# A minibinder for a winged helix protein, one mutant at a time

The surface this binder covers is made of helices and their adjoining loops, where positively charged arginines lie among small and nonpolar side chains. It belongs to a winged helix DNA-binding domain-containing protein from Actinomycetota.

Target sequence: MTAAAPGTIQRDARPPVSLDAAPAPGAAEVALLRPTAIPRPFIRPRLAPATGGAGHAPDDPMVRRYWSALVGPGAVADLLRLTVAARRGRRLRRPLHLPSLLREGLVHRQGAAILVPEVVPLLDEGQQRRLHPSLRAEYRRRLGG

Starting minibinder, 73 residues: MSKEERERKEKSDRELLAIYERMLRVFRDVIEYANREGPDDEDVQKIVEIFEKEIEDFAKDIDKVKERIKSYQ

A model of the two together, with the target as the first chain:
């Protein structure tokens, strides 16, 4: 057995399991599926308990401008979608940028649920250092004002 | 302001402008994606409206940076 590159967990998919005879979607179903047609699973966001920490509402210009510069505007849009769904108690298809939101601590996983804060935290010092210096200086001025 | 200080501030503002313009393009792409995926979803459309407003505010800030750059000339 040939091992994959070190540091990567290689799944052991032997030929009998990969008989490729596993049922595939019907030809018509595959032909109708465009490259973007495979749906992501539904998730259930929930509001996180208030922590009393400093921060801003998810739709605040401070979040839209500076968190977007750090994680991308798509991730901030997905944060807003999660917030709305959590407030309404609704499910939504897993947002495209959920991994970025989890990685940066904007949302948290709890079992099958995603906890969404009502107060988005300030950028910490490490996150601020990842901003372009002009944006970091602007952020600090607006935060102190 | 010394010549060296002016040149440093101008360079920083031009870099900021490039960042703003790239972010603006991404905001437009996200809006287009959201409208394709949820054109009839009321919650998605409210988020699109928020981002469209941010684009308008962004354009104003871009104009301010452009004027500041002109002031260094």
């Amino acid at each position: 057995m040939t091992a994959a590159a070190p540091g990567t967990i290689q799944r052991d998919a032997r030929p009998p399991v990969s008989l490729d005879a596993a049922p595939a979607p019907g030809a018509a179903e595959v032909a109708l599926l465009r490259p973007t047609a495979i749906p992501r699973p539904f998730i259930r966001p929930r509001l996180a308990p208030a922590t009393g920490g400093a921060g801003h509402a998810p739709d605040d210009p401070m979040v839209r401008r500076y968190w977007s510069a750090l994680v991308g505007p798509g991730a901030v849009a997905d944060l807003l979608r999660l917030t709305v769904a959590a407030r309404r108690g609704r499910r939504l298809r897993r947002p495209l940028h959920l991994p970025s939101l989890l990685r940066e601590g904007l949302v948290h996983r709890q079992g099958a649920a995603i906890l969404v804060p009502e107060v988005v935290p300030l950028l910490d010092e490490g996150q601020q250092r990842r901003l372009h210096p002009s944006l970091r200086a602007e952020y600090r001025r607006r935060l102190g004002g | 302001m010394s010549k060296e200080e002016r040149e440093r501030k101008e360079k920083s503002d031009r870099e900021l402008l490039a960042i703003y313009e790239r972010m603006l393009r991404v905001f437009r792409d996200v809006i287009e994606y959201a409208n394709r995926e949820g054109p009839d979803d009321e919650d998605v459309q409210k988020i699109v409206e928020i981002f469209e407003k941010e684009i308008e505010d962004f354009a104003k800030d871009i104009d301010k940076v452009k004027e500041r750059i002109k002031s260094y000339q």

None of these binders has been made or tested, and their structures and binding effects are all predictions. Each mutant is built from the best design so far, called the parent sequence, and compared with it. Replacements are always in the binder.

1. Glu15→Tyr and Phe27→Leu both fall in helix 1. The model cannot place the starting binder reliably, so the old contacts are unknown. Predicted binding is about the same. The mutant's placement is also uncertain, and neither replacement is kept.

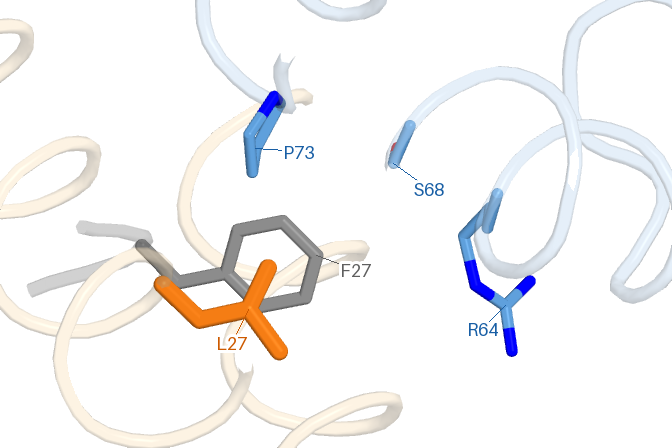
Phe27→Leu, with the old side chain in gray, the new one in orange, and target Arg64, Ser68 and Pro73 in blue. Throughout, dashed lines are the polar contacts of just the one model drawn; the text goes by what most predictions agree on, which may be fewer bonds.

2. Glu15→Tyr now comes with Ile19→Leu, a turn further along helix 1. Predicted affinity decreases. With no dependable pose, there are no contacts to explain why.

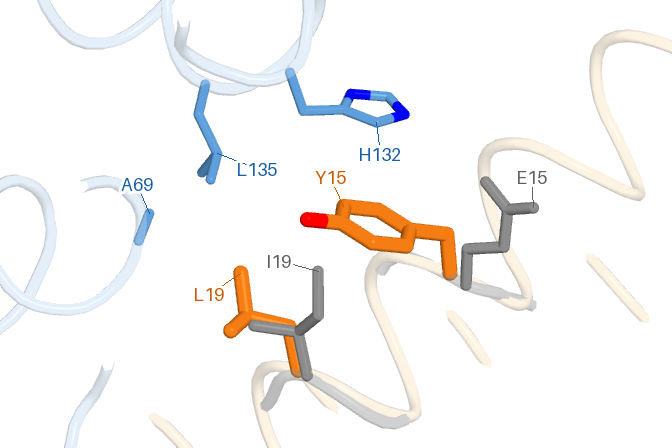
Glu15→Tyr and Ile19→Leu, with target Ala69, His132 and Leu135.

3. Ser12→Phe and Tyr20→Leu swap two hydroxyl-bearing side chains in helix 1 for nonpolar ones. By the model, this mutant is less likely to bind. Its position is unresolved, and either replacement could be responsible.

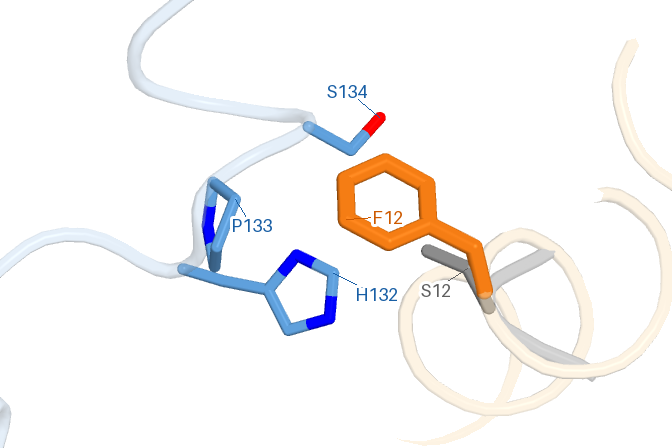
Ser12→Phe, with target His132, Pro133 and Ser134.

4. Glu54→Asn and Asp61→Gln turn two acids in helix 2 into neutral amides. Predicted binding is weaker. Losing negative charge may be costly against an arginine-rich surface, though no reliable structure supports that here.

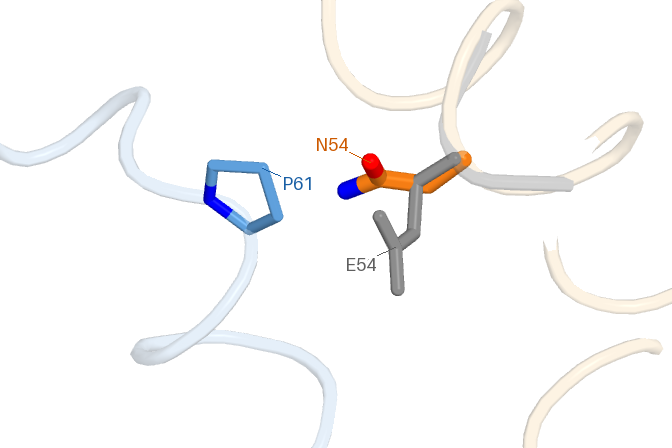
Glu54→Asn, with target Pro61.

5. Glu15→Lys reverses a charge in helix 1. Predicted affinity hardly moves. The binder still has no settled placement, and the starting design remains the parent sequence.

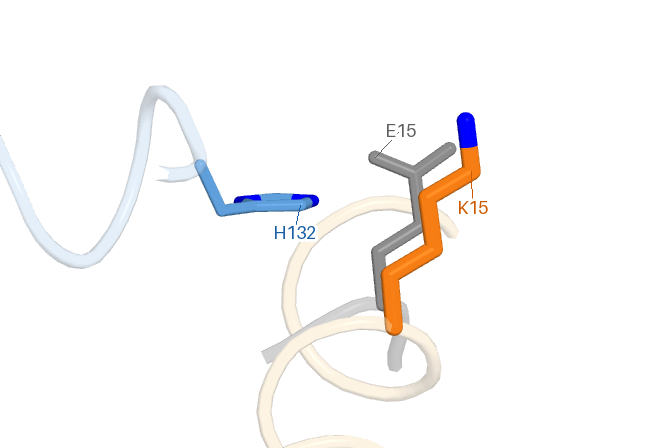
Glu15→Lys, with target His132.

6. Ile19→Ser puts a small polar residue in helix 1, while Ile50→Leu reshapes a nonpolar one in helix 2. Predicted binding is stronger, and this becomes the parent sequence. The model now places the binder with confidence: Leu50 rests against target Arg64, and Ser19 grazes target Leu135. Leucine may fit the arginine's carbon chain better, but the two effects cannot be separated.

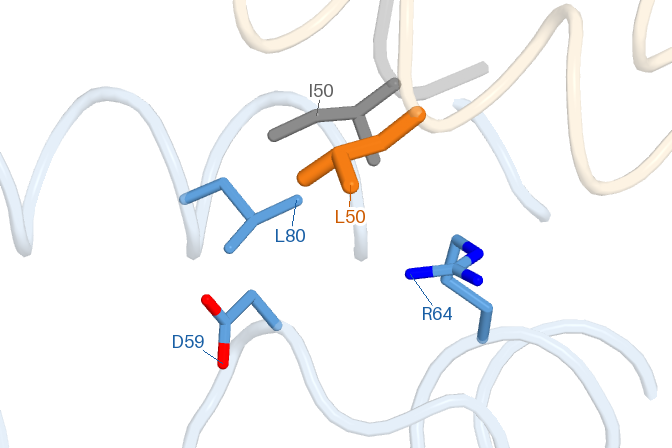
Ile50→Leu, with target Asp59, Arg64 and Leu80.

7. Leu16→Lys changes a helix 1 residue lying against target Ser134, and Phe51→Trp enlarges a helix 2 ring nestled among target Arg64, Pro73, Val76 and Ala77. Predicted affinity decreases sharply. The pose becomes uncertain, perhaps because tryptophan crowds that hollow or lysine brings charge to a packing contact.

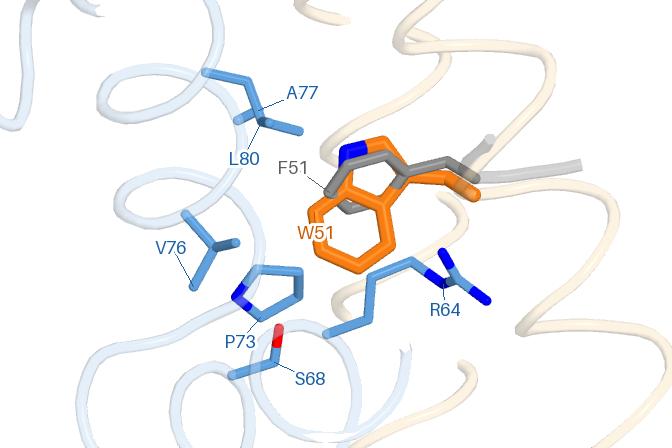
Phe51→Trp, with target Arg64, Pro73, Val76 and Ala77.

8. Val30→Leu lengthens a helix 1 side chain touching target Pro73 and Gly74. Glu54→Lys reverses a charge that forms salt bridges with target Arg64 and Arg65. The model finds this mutant far less likely to bind and cannot place it reliably. Repulsion between lysine and the arginines is plausible, as is crowding by leucine.

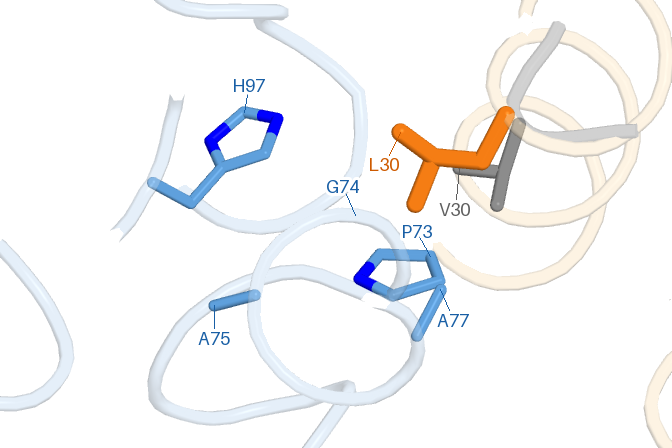
Val30→Leu, with target Pro73, Gly74 and Ala77.

9. Ile47→Val trims a helix 2 residue that meets target Ala77, Leu80 and Arg81, and Glu54→Met removes the acid paired with target Arg64 and Arg65. Predicted binding is much weaker, with no trustworthy pose. Methionine cannot form salt bridges and valine fills less space, so both may contribute.

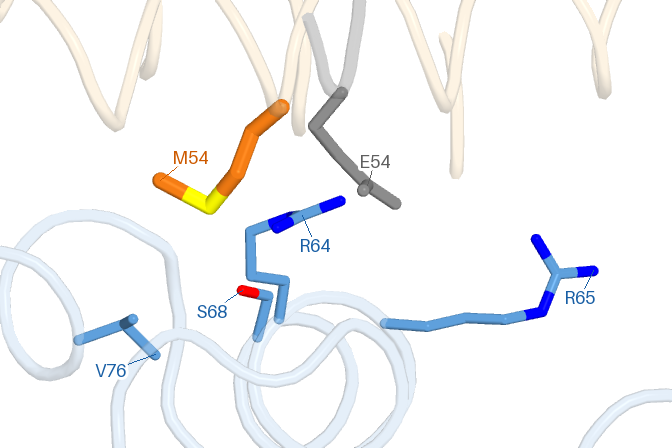
Glu54→Met, with target Arg64, Arg65, Ser68 and Val76.

10. Glu37→Met removes a helix 1 acid that pairs with target Arg40 and Arg81, while Leu50→Phe enlarges the residue against target Arg64. Predicted affinity is essentially unchanged, and the parent sequence stays. In a shifted pose, Met37 has no lasting contact, Phe50 reaches target Asp59, Arg64 and Leu80, and binder Asp57 gains a salt bridge to target Arg64. Gains and losses may cancel.

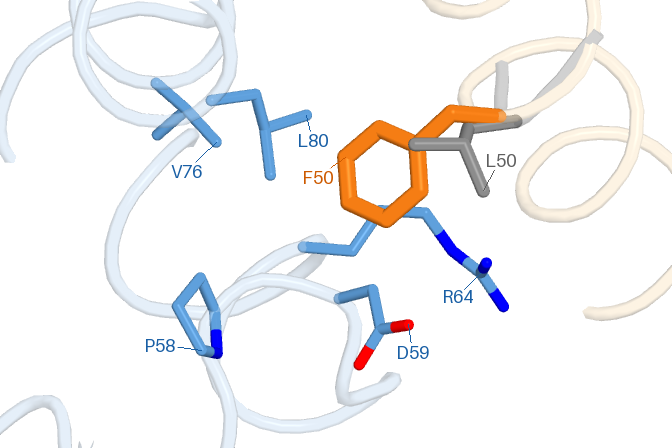
Leu50→Phe, with target Asp59, Arg64 and Leu80.

11. Gly38→Tyr adds a ring in the loop between the helices, where glycine makes no consistent target contact. Predicted affinity increases greatly, and the replacement is carried forward. Tyr38 has no steady partner either, so its contacts do not explain the gain. The binder shifts, bringing Leu50 against target Asp59 while its Tyr33 leaves target Asp78 and Leu96. Replacing a flexible glycine may change how the loop holds the helices.

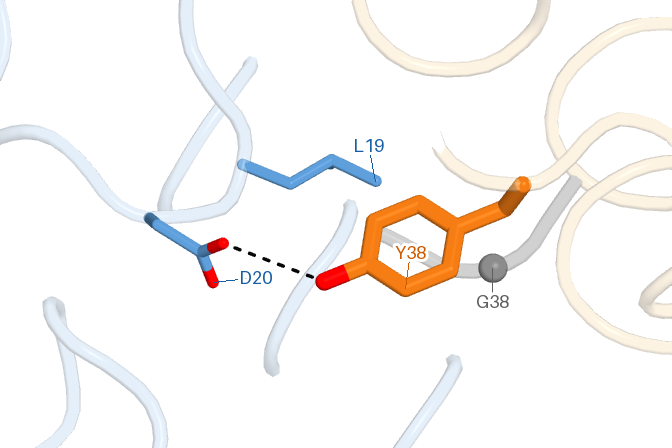
Gly38→Tyr, with target Leu19 and Asp20.

12. Asp43→Trp replaces a helix 2 acid that touches target Val84 and pairs with target Arg88. Glu54→Gln neutralizes the partner of target Arg64 and Arg65. This mutant is far less likely to bind, by the model, and its placement is unclear. Lost salt bridges are a likely cause, though tryptophan's bulk could also matter.

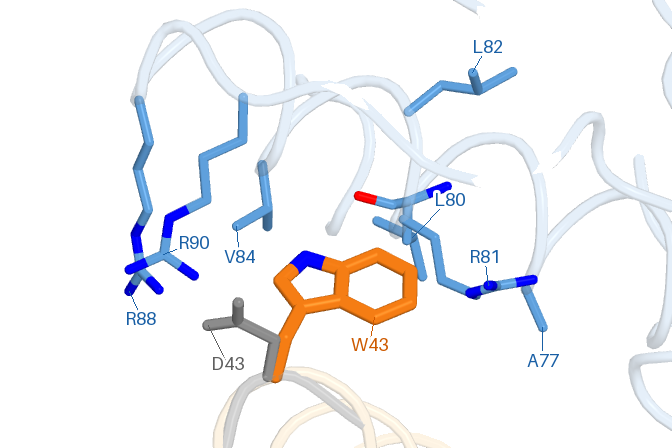
Asp43→Trp, with target Arg81, Val84, Arg88 and Arg90.

13. Leu50→Gly strips the side chain from a residue that leans on target Asp59 and shares a backbone hydrogen bond with target Arg64. Predicted binding is far weaker. The pose shifts, and Gly50 only brushes that arginine. This lone replacement suggests that position 50 needs bulk, although glycine may also destabilize the helix.

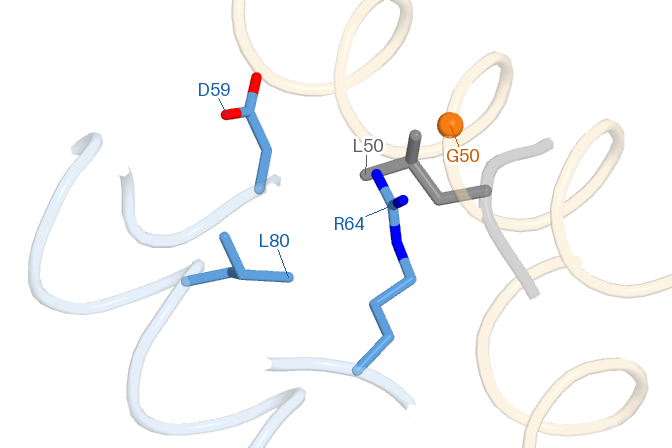
Leu50→Gly, with target Asp59, Arg64 and Leu80.

14. Tyr20→Asp removes a ring that lies on target Leu135 and hydrogen-bonds to target Glu138. Met23→His, also in helix 1, alters the contact with target Ser68 and Ala69. Predicted affinity decreases steeply, and no reliable pose remains. Aspartate may repel the target's glutamate, and histidine may fit less well than flexible methionine.

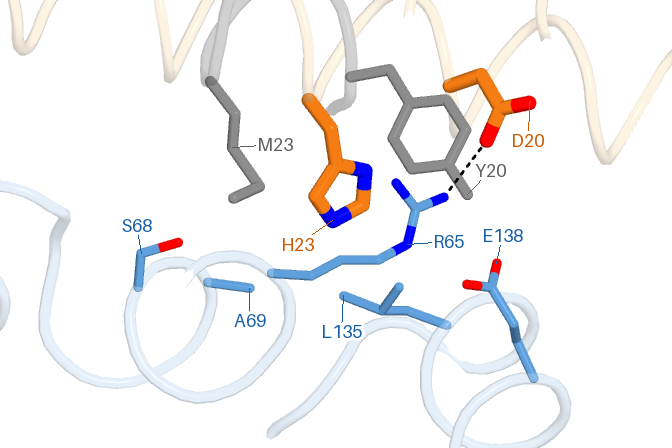
Tyr20→Asp and Met23→His, with target Ser68, Ala69, Leu135 and Glu138.

15. Ser19→Ile restores the starting residue where serine skims target Leu135, and Val26→Gly removes a helix 1 side chain resting on target Pro73. Predicted binding is much stronger, so both enter the parent sequence. Ile19 lies against target His132, while Gly26 scarcely reaches the proline. The binder shifts: its Ser12 hydrogen-bonds to target His132, and its Tyr38 both packs against and hydrogen-bonds to target Arg81. Removing valine may let the helix settle differently, but neither replacement is tested alone.

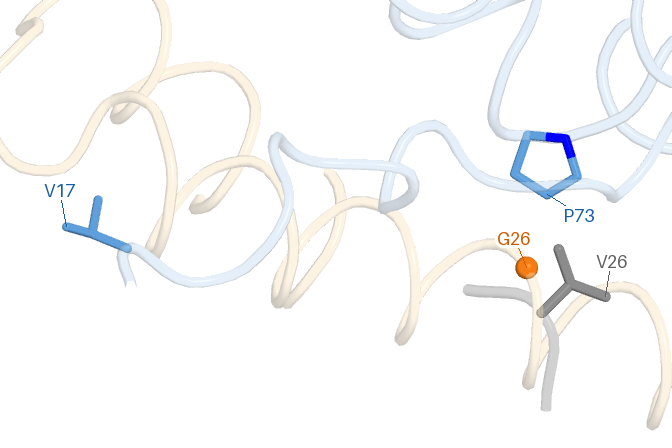
Val26→Gly, with target Val17 and Pro73.

16. Ile19→Gln makes the side chain against target His132 polar. The model finds this mutant about as likely to bind, and isoleucine stays. Gln19 hydrogen-bonds to the backbone of target Ala69, which may make up for the lost packing.

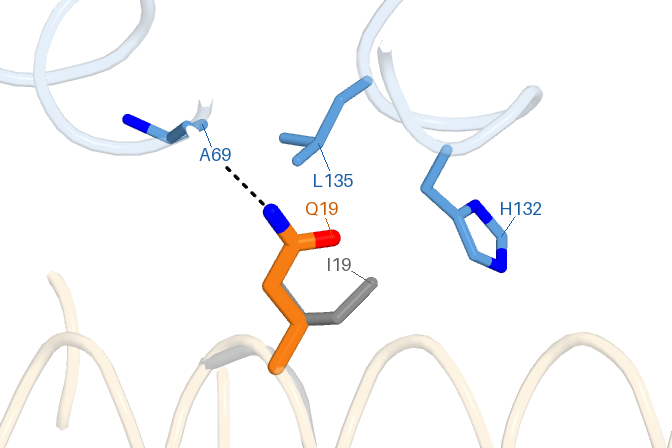
Ile19→Gln, with target Ala69, His132 and Leu135.

17. Asp29→Asn neutralizes a helix 1 residue with no regular target partner, and Asp61→Gln removes a salt bridge to target Arg65. Predicted affinity holds about level, and neither is kept. Gln61 makes only glancing contact with target Arg65 and Glu138. The bridge seems dispensable, perhaps because binder Glu54 pairs with the same arginine.

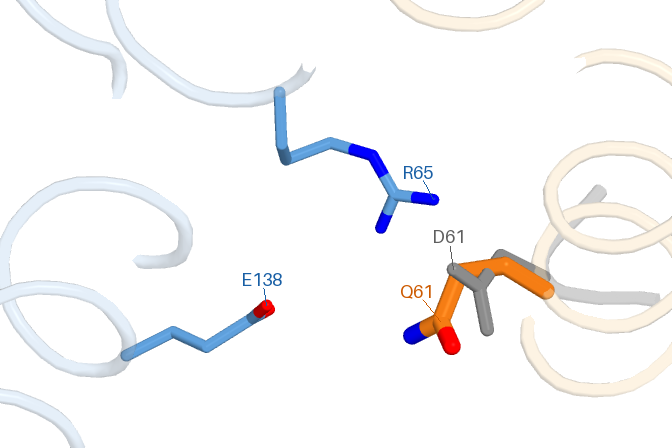
Asp61→Gln, with target Arg65 and Glu138.

The best design is mutant 15, with far stronger predicted binding than the start and a confidently modelled interface. Its net replacements are Val26→Gly, Gly38→Tyr and Ile50→Leu.

Final sequence: MSKEERERKEKSDRELLAIYERMLRGFRDVIEYANREYPDDEDVQKIVELFEKEIEDFAKDIDKVKERIKSYQ

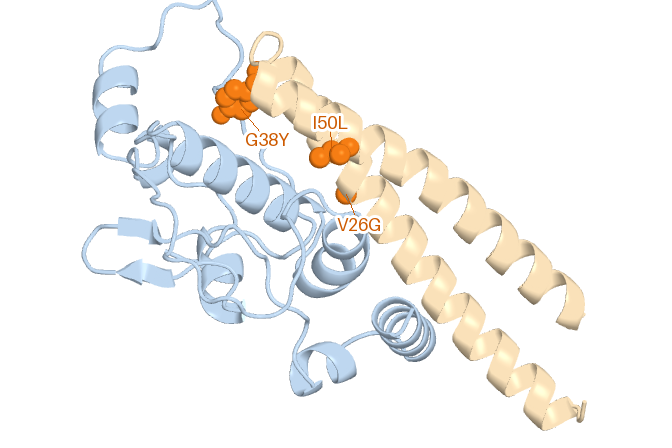
The whole final complex, with the target pale blue, the binder pale orange, and side chains that differ from the start as orange spheres.

The predictions favor a binder that combines fitted nonpolar packing with acids facing the target's arginines. On helix 2, Ile47 covers target Leu80 and Arg81, Leu50 meets target Asp59 and Arg64, and Phe51 sits among target Arg64, Pro73, Val76 and Ala77. Position 50 appears to suit leucine or phenylalanine. On either side, binder Asp43 pairs with target Arg88 and Arg90, and binder Glu54 with target Arg64 and Arg65. Every mutant lacking Glu54 has weaker predicted binding, though each carries a second replacement.

On helix 1, Ser12, Leu16, Ile19 and Tyr20 cover the patch around target His132 and Leu135, with glutamine also tolerated at 19. The binder's nonpolar Met23, Phe27 and Val30 continue across target Ser68, Ala69, Pro73 and Ala77. The model favors tyrosine at loop position 38, and glycine at 26 together with isoleucine at 19.

The clearest thing to avoid is glycine at binder position 50. On the less direct evidence of paired replacements, the predictions also disfavor losing the acids at 43 and 54, enlarging 30 or 51, shortening 47, and putting charged or more polar side chains at 16, 20 and 23.